# Mutations in a minibinder against a Roseovarius AsnC family regulator

The target is an AsnC family transcriptional regulator from Roseovarius.

Target sequence: MRPLFVSIRCRPGTSYKVAEEIALREIHSELYSTSGPFDLLLKLYVPEGEDVGKYINENVATIDNIERTETTLTFKAF

Starting minibinder sequence: SIPRLRRIIRRLNAERARLRDRLRAVFKRMEESSDGARKEALIREIKRIVAQIKRVRRGEDRHEAMLRAALQ

A model of the two together, with the target as the first chain:
């Protein structure tokens, strides 16, 4: 099973609320606050056989206060 | 037995629910804090609670698998 990363832009002042919901949903392997155009970097694993886009839409994009996400798929680890 | 497995799973679910309530409380305290040192301590507490939730979830998954096997 390969990890994927979701960069998350939150409404101003809401990154802790978003982080809380991610933790309560128990969907993250790792979660970081970041500099730059995004506020959080989420590492997670999608169960084998699941549609990645559907999984993100249902489990991440439904979280209040998220303005934008960008998903980075991974293919090989070195 | 199936009744015992169901009781264990219910107990683990209840423990997970209590840990989730504690997690909400720590996040609320962090939102209310303006002190960086206090926020760092609260982040450490969040990490500890998340680790506990993951441990309980592994136990839930294990017993749920045993229950599925017993029901076949």
């Amino acid at each position: 099973m390969r990890p994927l990363f979701v960069s998350i832009r939150c409404r101003p002042g809401t990154s802790y609320k978003v982080a809380e919901e991610i933790a309560l949903r128990e969907i993250h392997s790792e979660l970081y606050s970041t500099s730059g155009p995004f506020d959080l970097l989420l590492k997670l694993y999608v169960p084998e056989g699941e549609d990645v886009g559907k999984y993100i839409n249902e489990n991440v994009a439904t979280i209040d206060n998220i303005e934008r996400t960008e998903t980075t798929l991974t293919f090989k680890a070195f | 037995s199936i009744p015992r497995l169901r009781r264990i799973i219910r107990r683990l679910n209840a423990e997970r629910a209590r840990l989730r309530d504690r997690l909400r409380a720590v996040f609320k305290r962090m939102e209310e804090s303006s002190d960086g040192a206090r926020k760092e301590a609260l982040i450490r507490e969040i990490k500890r609670i998340v680790a506990q939730i993951k441990r309980v979830r592994r136990g839930e998954d294990r017993h749920e698998a045993m229950l599925r096997a017993a029901l076949q």

All structures and binding outcomes described here are computed predictions, not measurements.

## Round 1: Arg16 to Gln

Once Arg16 is mutated to Gln, the predicted interaction weakens sharply against the starting design, which is the first reference. Arg16, in the binder's first helix, forms a salt bridge with Glu26 in a target loop. Glutamine is shorter and neutral, and the variant has no reliable modelled placement on the target, plausibly because that charge pairing is lost. Arg16 stays.

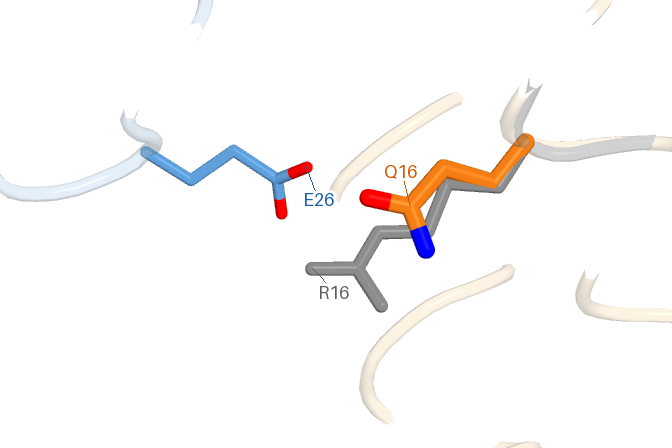
Binder Arg16 to Gln, overlaid on the reference pose near target Glu26, with the old side chain gray, the new one orange and the target blue. Dashes in these pictures mark polar contacts in a single prediction; the text counts only contacts that most of the models share.

## Round 2: Phe27 to Ser

Following mutation of Phe27 to Ser, predicted binding is greatly reduced. The Phe27 ring extends from the binder's first helix to lie against Ala19 and Glu20 in a target helix. The variant cannot be positioned with confidence, probably because a small, polar serine cannot cover the same surface. Phe27 is retained.

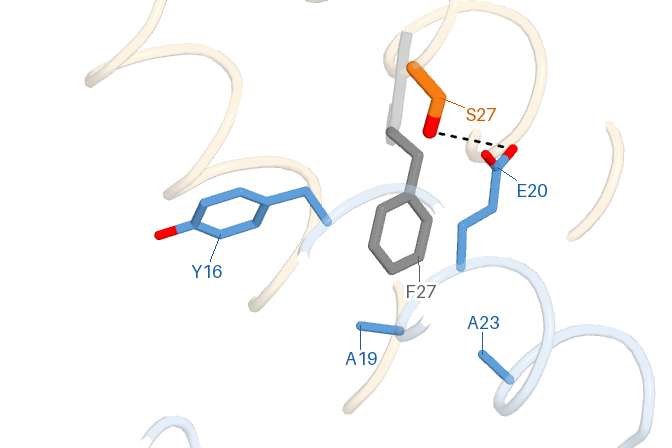
Binder Phe27 to Ser, with target Tyr16, Ala19, Glu20 and Ala23.

## Round 3: Arg20 to Ile

For Arg20 to Ile, the computed change in binding is a large decrease. Arg20, in the binder's first helix, rests against target Leu24, hydrogen-bonds to its backbone and forms a salt bridge with target Glu26. An isoleucine side chain can make neither polar interaction, which may explain why no dependable complex emerges. The reference is unchanged.

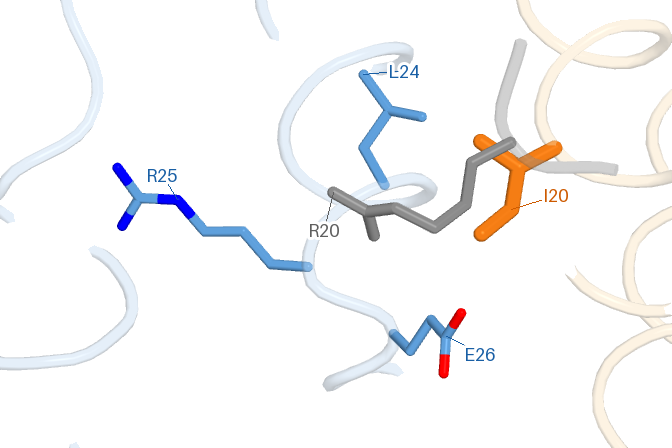
Binder Arg20 to Ile, beside target Leu24, Arg25 and Glu26.

## Round 4: Val50 to Ser

Relative to the reference, Val50 to Ser is predicted to bind about the same. Val50, in the binder's second helix, only grazes target Ala23 and His28, and serine does likewise. With so little contact, exchanging a small nonpolar side chain for a polar one appears to matter little. The reference keeps valine.

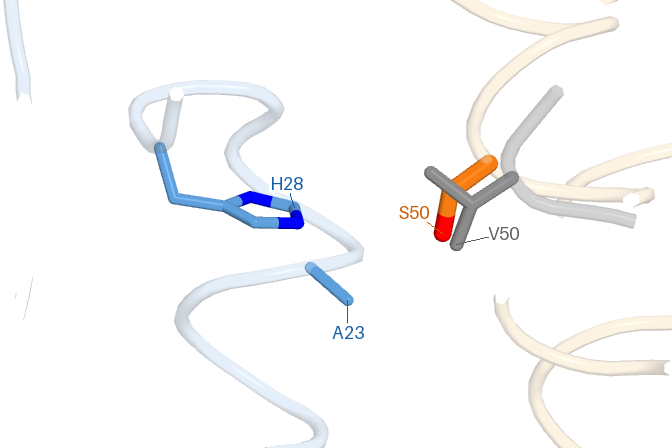
Binder Val50 to Ser, with target Ala23 and His28.

## Round 5: Phe27 to Lys

The binding prediction for Phe27 to Lys is a large loss. The mutation removes the ring that lies against target Ala19 and Glu20, and the variant's position becomes uncertain. Lysine could in principle pair with that glutamate, but the result suggests that a flexible, charged chain is a poor substitute for a broad nonpolar face. Phe27 stays.

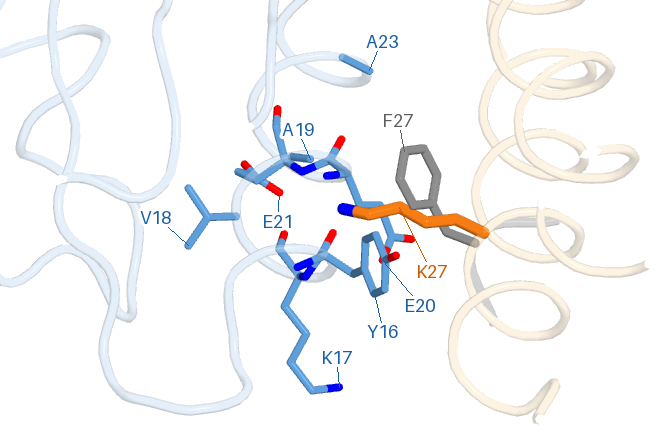
Binder Phe27 to Lys, overlaid on the reference pose, with target residues including Ala19, Glu20 and Glu21.

## Round 6: Arg24 to Gly

The Arg24 to Gly variant shows much weaker predicted binding. Arg24, in the binder's first helix, leans on target Leu24, whereas the variant settles into no convincing arrangement. Glycine has no side chain to offer and also tends to destabilize helices, so either effect could contribute. The mutation is not carried forward.

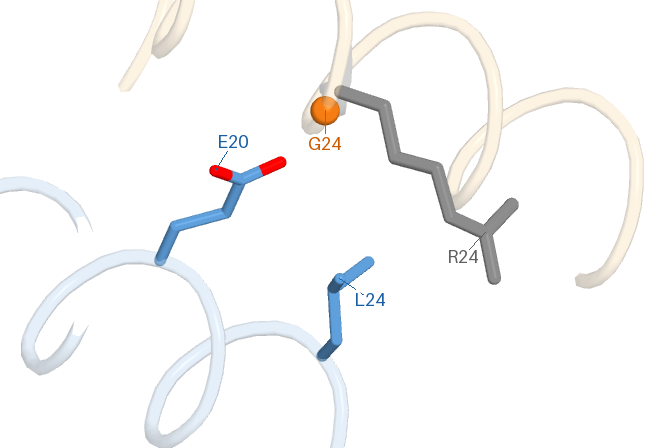
Binder Arg24 to Gly, superimposed on the reference pose, with target Glu20 and Leu24.

## Round 7: Arg20 to Val

Once Arg20 is changed to Val, the modelled interaction weakens severely, and the binding geometry is left in doubt. Like isoleucine, valine is branched and nonpolar, unable to replace the hydrogen bond to the target's Leu24 backbone or the salt bridge with its Glu26. The two results suggest that this position depends on polar contacts. The reference stands.

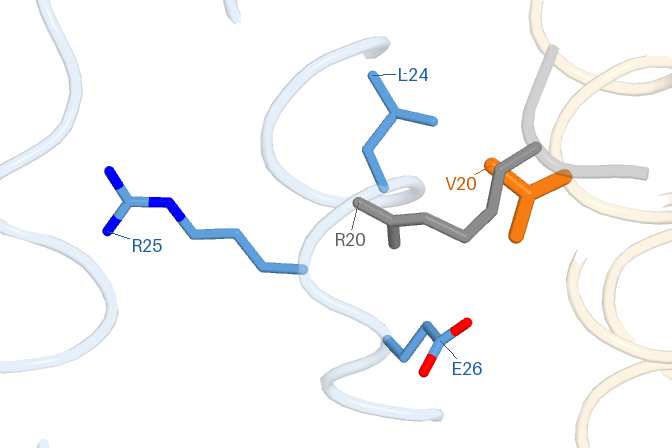
Binder Arg20 to Val, near target Leu24, Arg25 and Glu26.

## Round 8: Glu31 to Met

Following mutation of Glu31 to Met, predicted binding is enhanced. Glu31, in the binder's first helix, lies against target Lys17 and forms a salt bridge with it. Methionine gives up the charge pairing but keeps the packing and also reaches target Tyr16. Broader nonpolar contact with the tyrosine ring and the lysine's carbon chain probably outweighs the lost salt bridge. This variant becomes the reference.

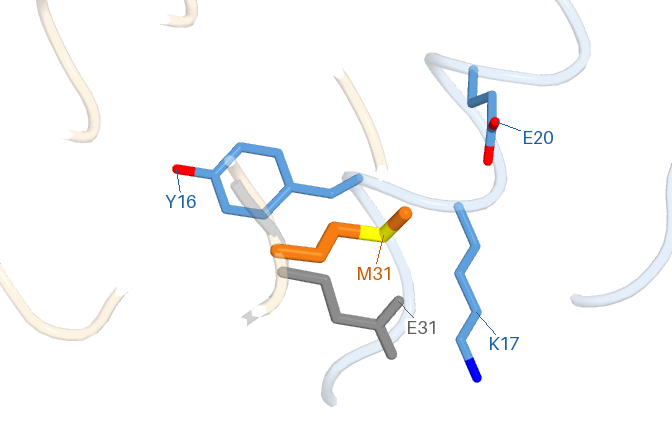
Binder Glu31 to Met, with target Tyr16, Lys17 and Glu20.

## Round 9: Leu23 to His

For Leu23 to His, computed binding falls steeply. In the reference, Leu23 of the binder's first helix sits against target Ala23, but the variant yields no trustworthy pose. Alanine offers only a methyl group, which likely suits an aliphatic partner better than a polar, rigid ring. Leu23 is retained.

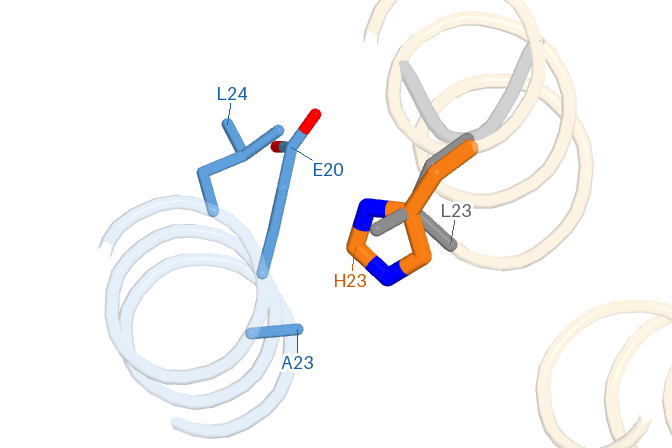
Binder Leu23 to His, overlaid on the reference pose, with target Glu20, Ala23 and Leu24.

## Round 10: Arg20 to Lys

Relative to the reference, Arg20 to Lys is expected to bind far better. Lysine preserves the packing and backbone hydrogen bond at target Leu24 and the salt bridge with target Glu26, and it now also packs against that glutamate. Its smaller charged tip may fit more closely at the start of the target loop while supplying the chemistry that isoleucine and valine lack. The new reference carries Lys20 and Met31.

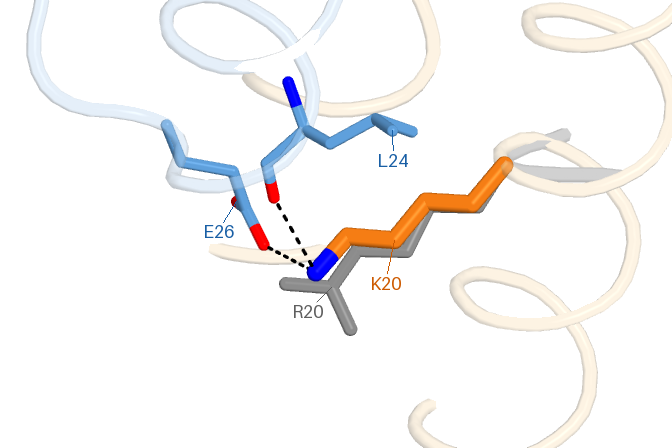
Binder Arg20 to Lys, with target Leu24 and Glu26.

## Round 11: Arg24 to Met

The prediction for Arg24 to Met is a large loss of binding, with no well-defined complex. Binder Arg24 packs against target Leu24, a role that a long, helix-friendly methionine might seem able to fill, so the contacts do not explain the result. Taken with the glycine variant, it suggests that arginine's charge or shape matters. Arg24 stays.

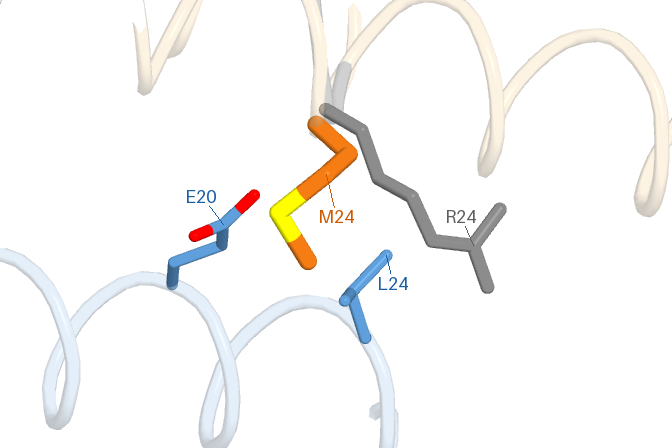
Binder Arg24 to Met, superimposed on the reference pose, near target Glu20 and Leu24.

## Round 12: Lys20 to Leu

The Lys20 to Leu variant shows greatly reduced predicted binding and cannot be placed reliably. Leucine could offer nonpolar surface to target Leu24, but it cannot reproduce lysine's hydrogen bond there or its salt bridge with target Glu26. Because leucine suits helices well, missing polar chemistry is the likelier common cause for all three nonpolar replacements. Lys20 is kept.

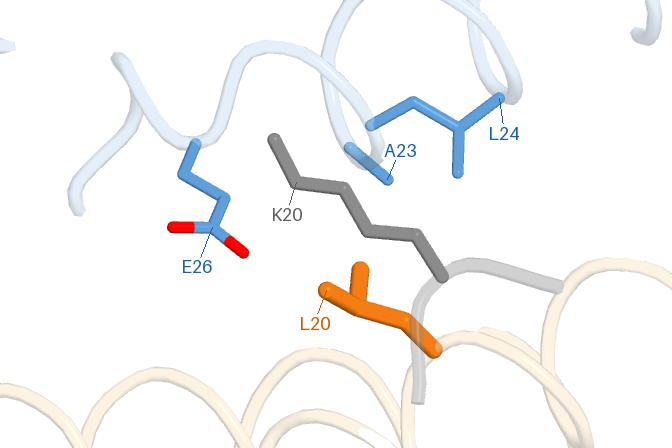
Binder Lys20 to Leu, with target Ala23, Leu24 and Glu26.

## Round 13: Arg57 to His

Once Arg57 is mutated to His, the predicted interaction becomes much weaker. From the binder's second helix, Arg57 engages target Glu26 through packing, a salt bridge and a hydrogen bond to its backbone. Histidine makes only a hydrogen bond to that residue. Target His28 also loses its packing with binder Val50 and its backbone hydrogen bond from binder Lys54. The shorter, mostly neutral side chain therefore seems to loosen the second helix's hold on the loop. Arg57 remains.

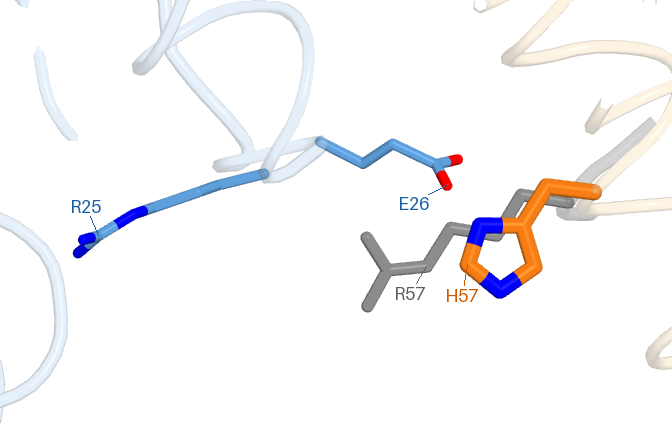
Binder Arg57 to His, beside target Arg25 and Glu26.

## Round 14: Met30 to Leu

Following mutation of Met30 to Leu, modelled binding improves. Both side chains reach from the binder's first helix to target Tyr16, so the contacts alone do not account for the gain. Leucine is less flexible and may present a better-ordered surface to the ring. Leu30 joins Lys20 and Met31 in the reference.

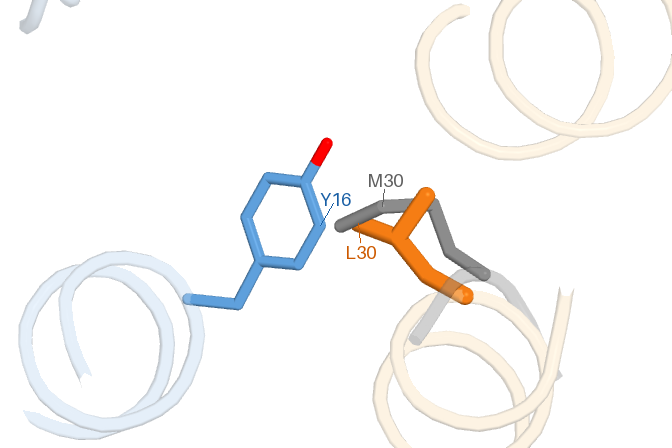
Binder Met30 to Leu, with target Tyr16.

## Round 15: Leu23 to Ser

For Leu23 to Ser, the computed effect is a large drop in binding. Leucine meets target Ala23, while the serine variant has no clear bound orientation. Serine and histidine differ in size but are both polar, which points to a need for nonpolar packing here. The reference keeps Leu23.

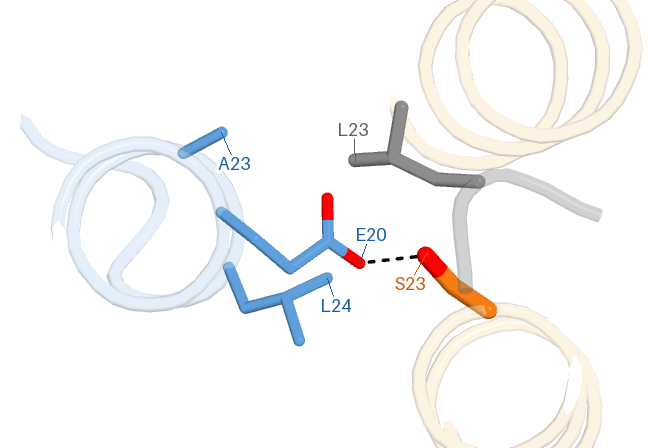
Binder Leu23 to Ser, near target Glu20, Ala23 and Leu24.

## Round 16: Phe27 to Leu

Relative to the reference, Phe27 to Leu is predicted to bind far worse. Leucine preserves nonpolar character, yet the modelled complex is unreliable, as it is with serine and lysine. The contact with target Ala19 and Glu20 apparently depends on the size or flatness of the ring as well as its hydrophobicity. Phe27 is retained.

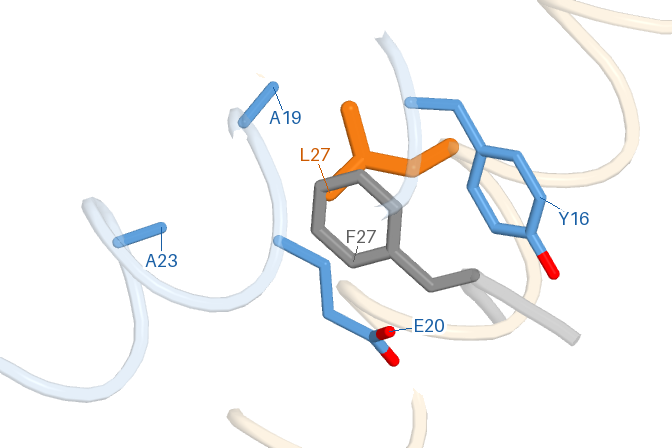
Binder Phe27 to Leu, with target Tyr16, Ala19, Glu20 and Ala23.

## The final design and the target's preferences

The best design of the series combines Arg20 to Lys, Met30 to Leu and Glu31 to Met. It is predicted to bind far better than the starting design, and its interface is modelled with confidence.

Final minibinder sequence: SIPRLRRIIRRLNAERARLKDRLRAVFKRLMESSDGARKEALIREIKRIVAQIKRVRRGEDRHEAMLRAALQ

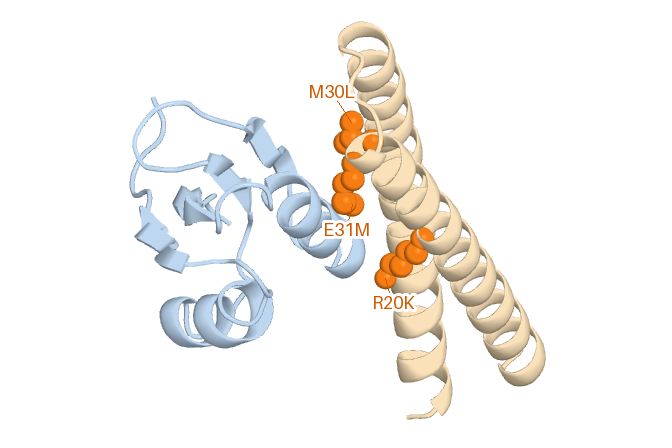
The whole final complex, with the target pale blue, the binder pale orange and binder Lys20, Leu30 and Met31 as orange spheres.

The predictions favor long, positively charged side chains around target Glu26. Binder Arg16, Lys20 and Arg57 all form salt bridges with it, and lysine is strongly preferred to arginine at position 20. Along the same stretch, binder Ile53 packs against target Glu26, and binder Lys54 hydrogen-bonds to the backbone of target His28 and Ser29, although neither binder position is varied. Binder Val50 meets target His28 in the final model, but tolerates serine in the starting design.

Along the target helix, the predictions favor closely fitted packing: binder Leu23 on target Ala23, the aromatic binder Phe27 across target Ala19 and Glu20, and binder Arg24 on target Leu24. Near target Tyr16 and Lys17, they prefer leucine to methionine at binder position 30 and methionine to glutamate at position 31.

The substitutions to avoid, according to the predictions, are those that remove the positive charge at binder positions 16, 20, 24 or 57, put a polar side chain at position 23, or replace the ring at position 27 with a nonaromatic side chain, even a hydrophobic one.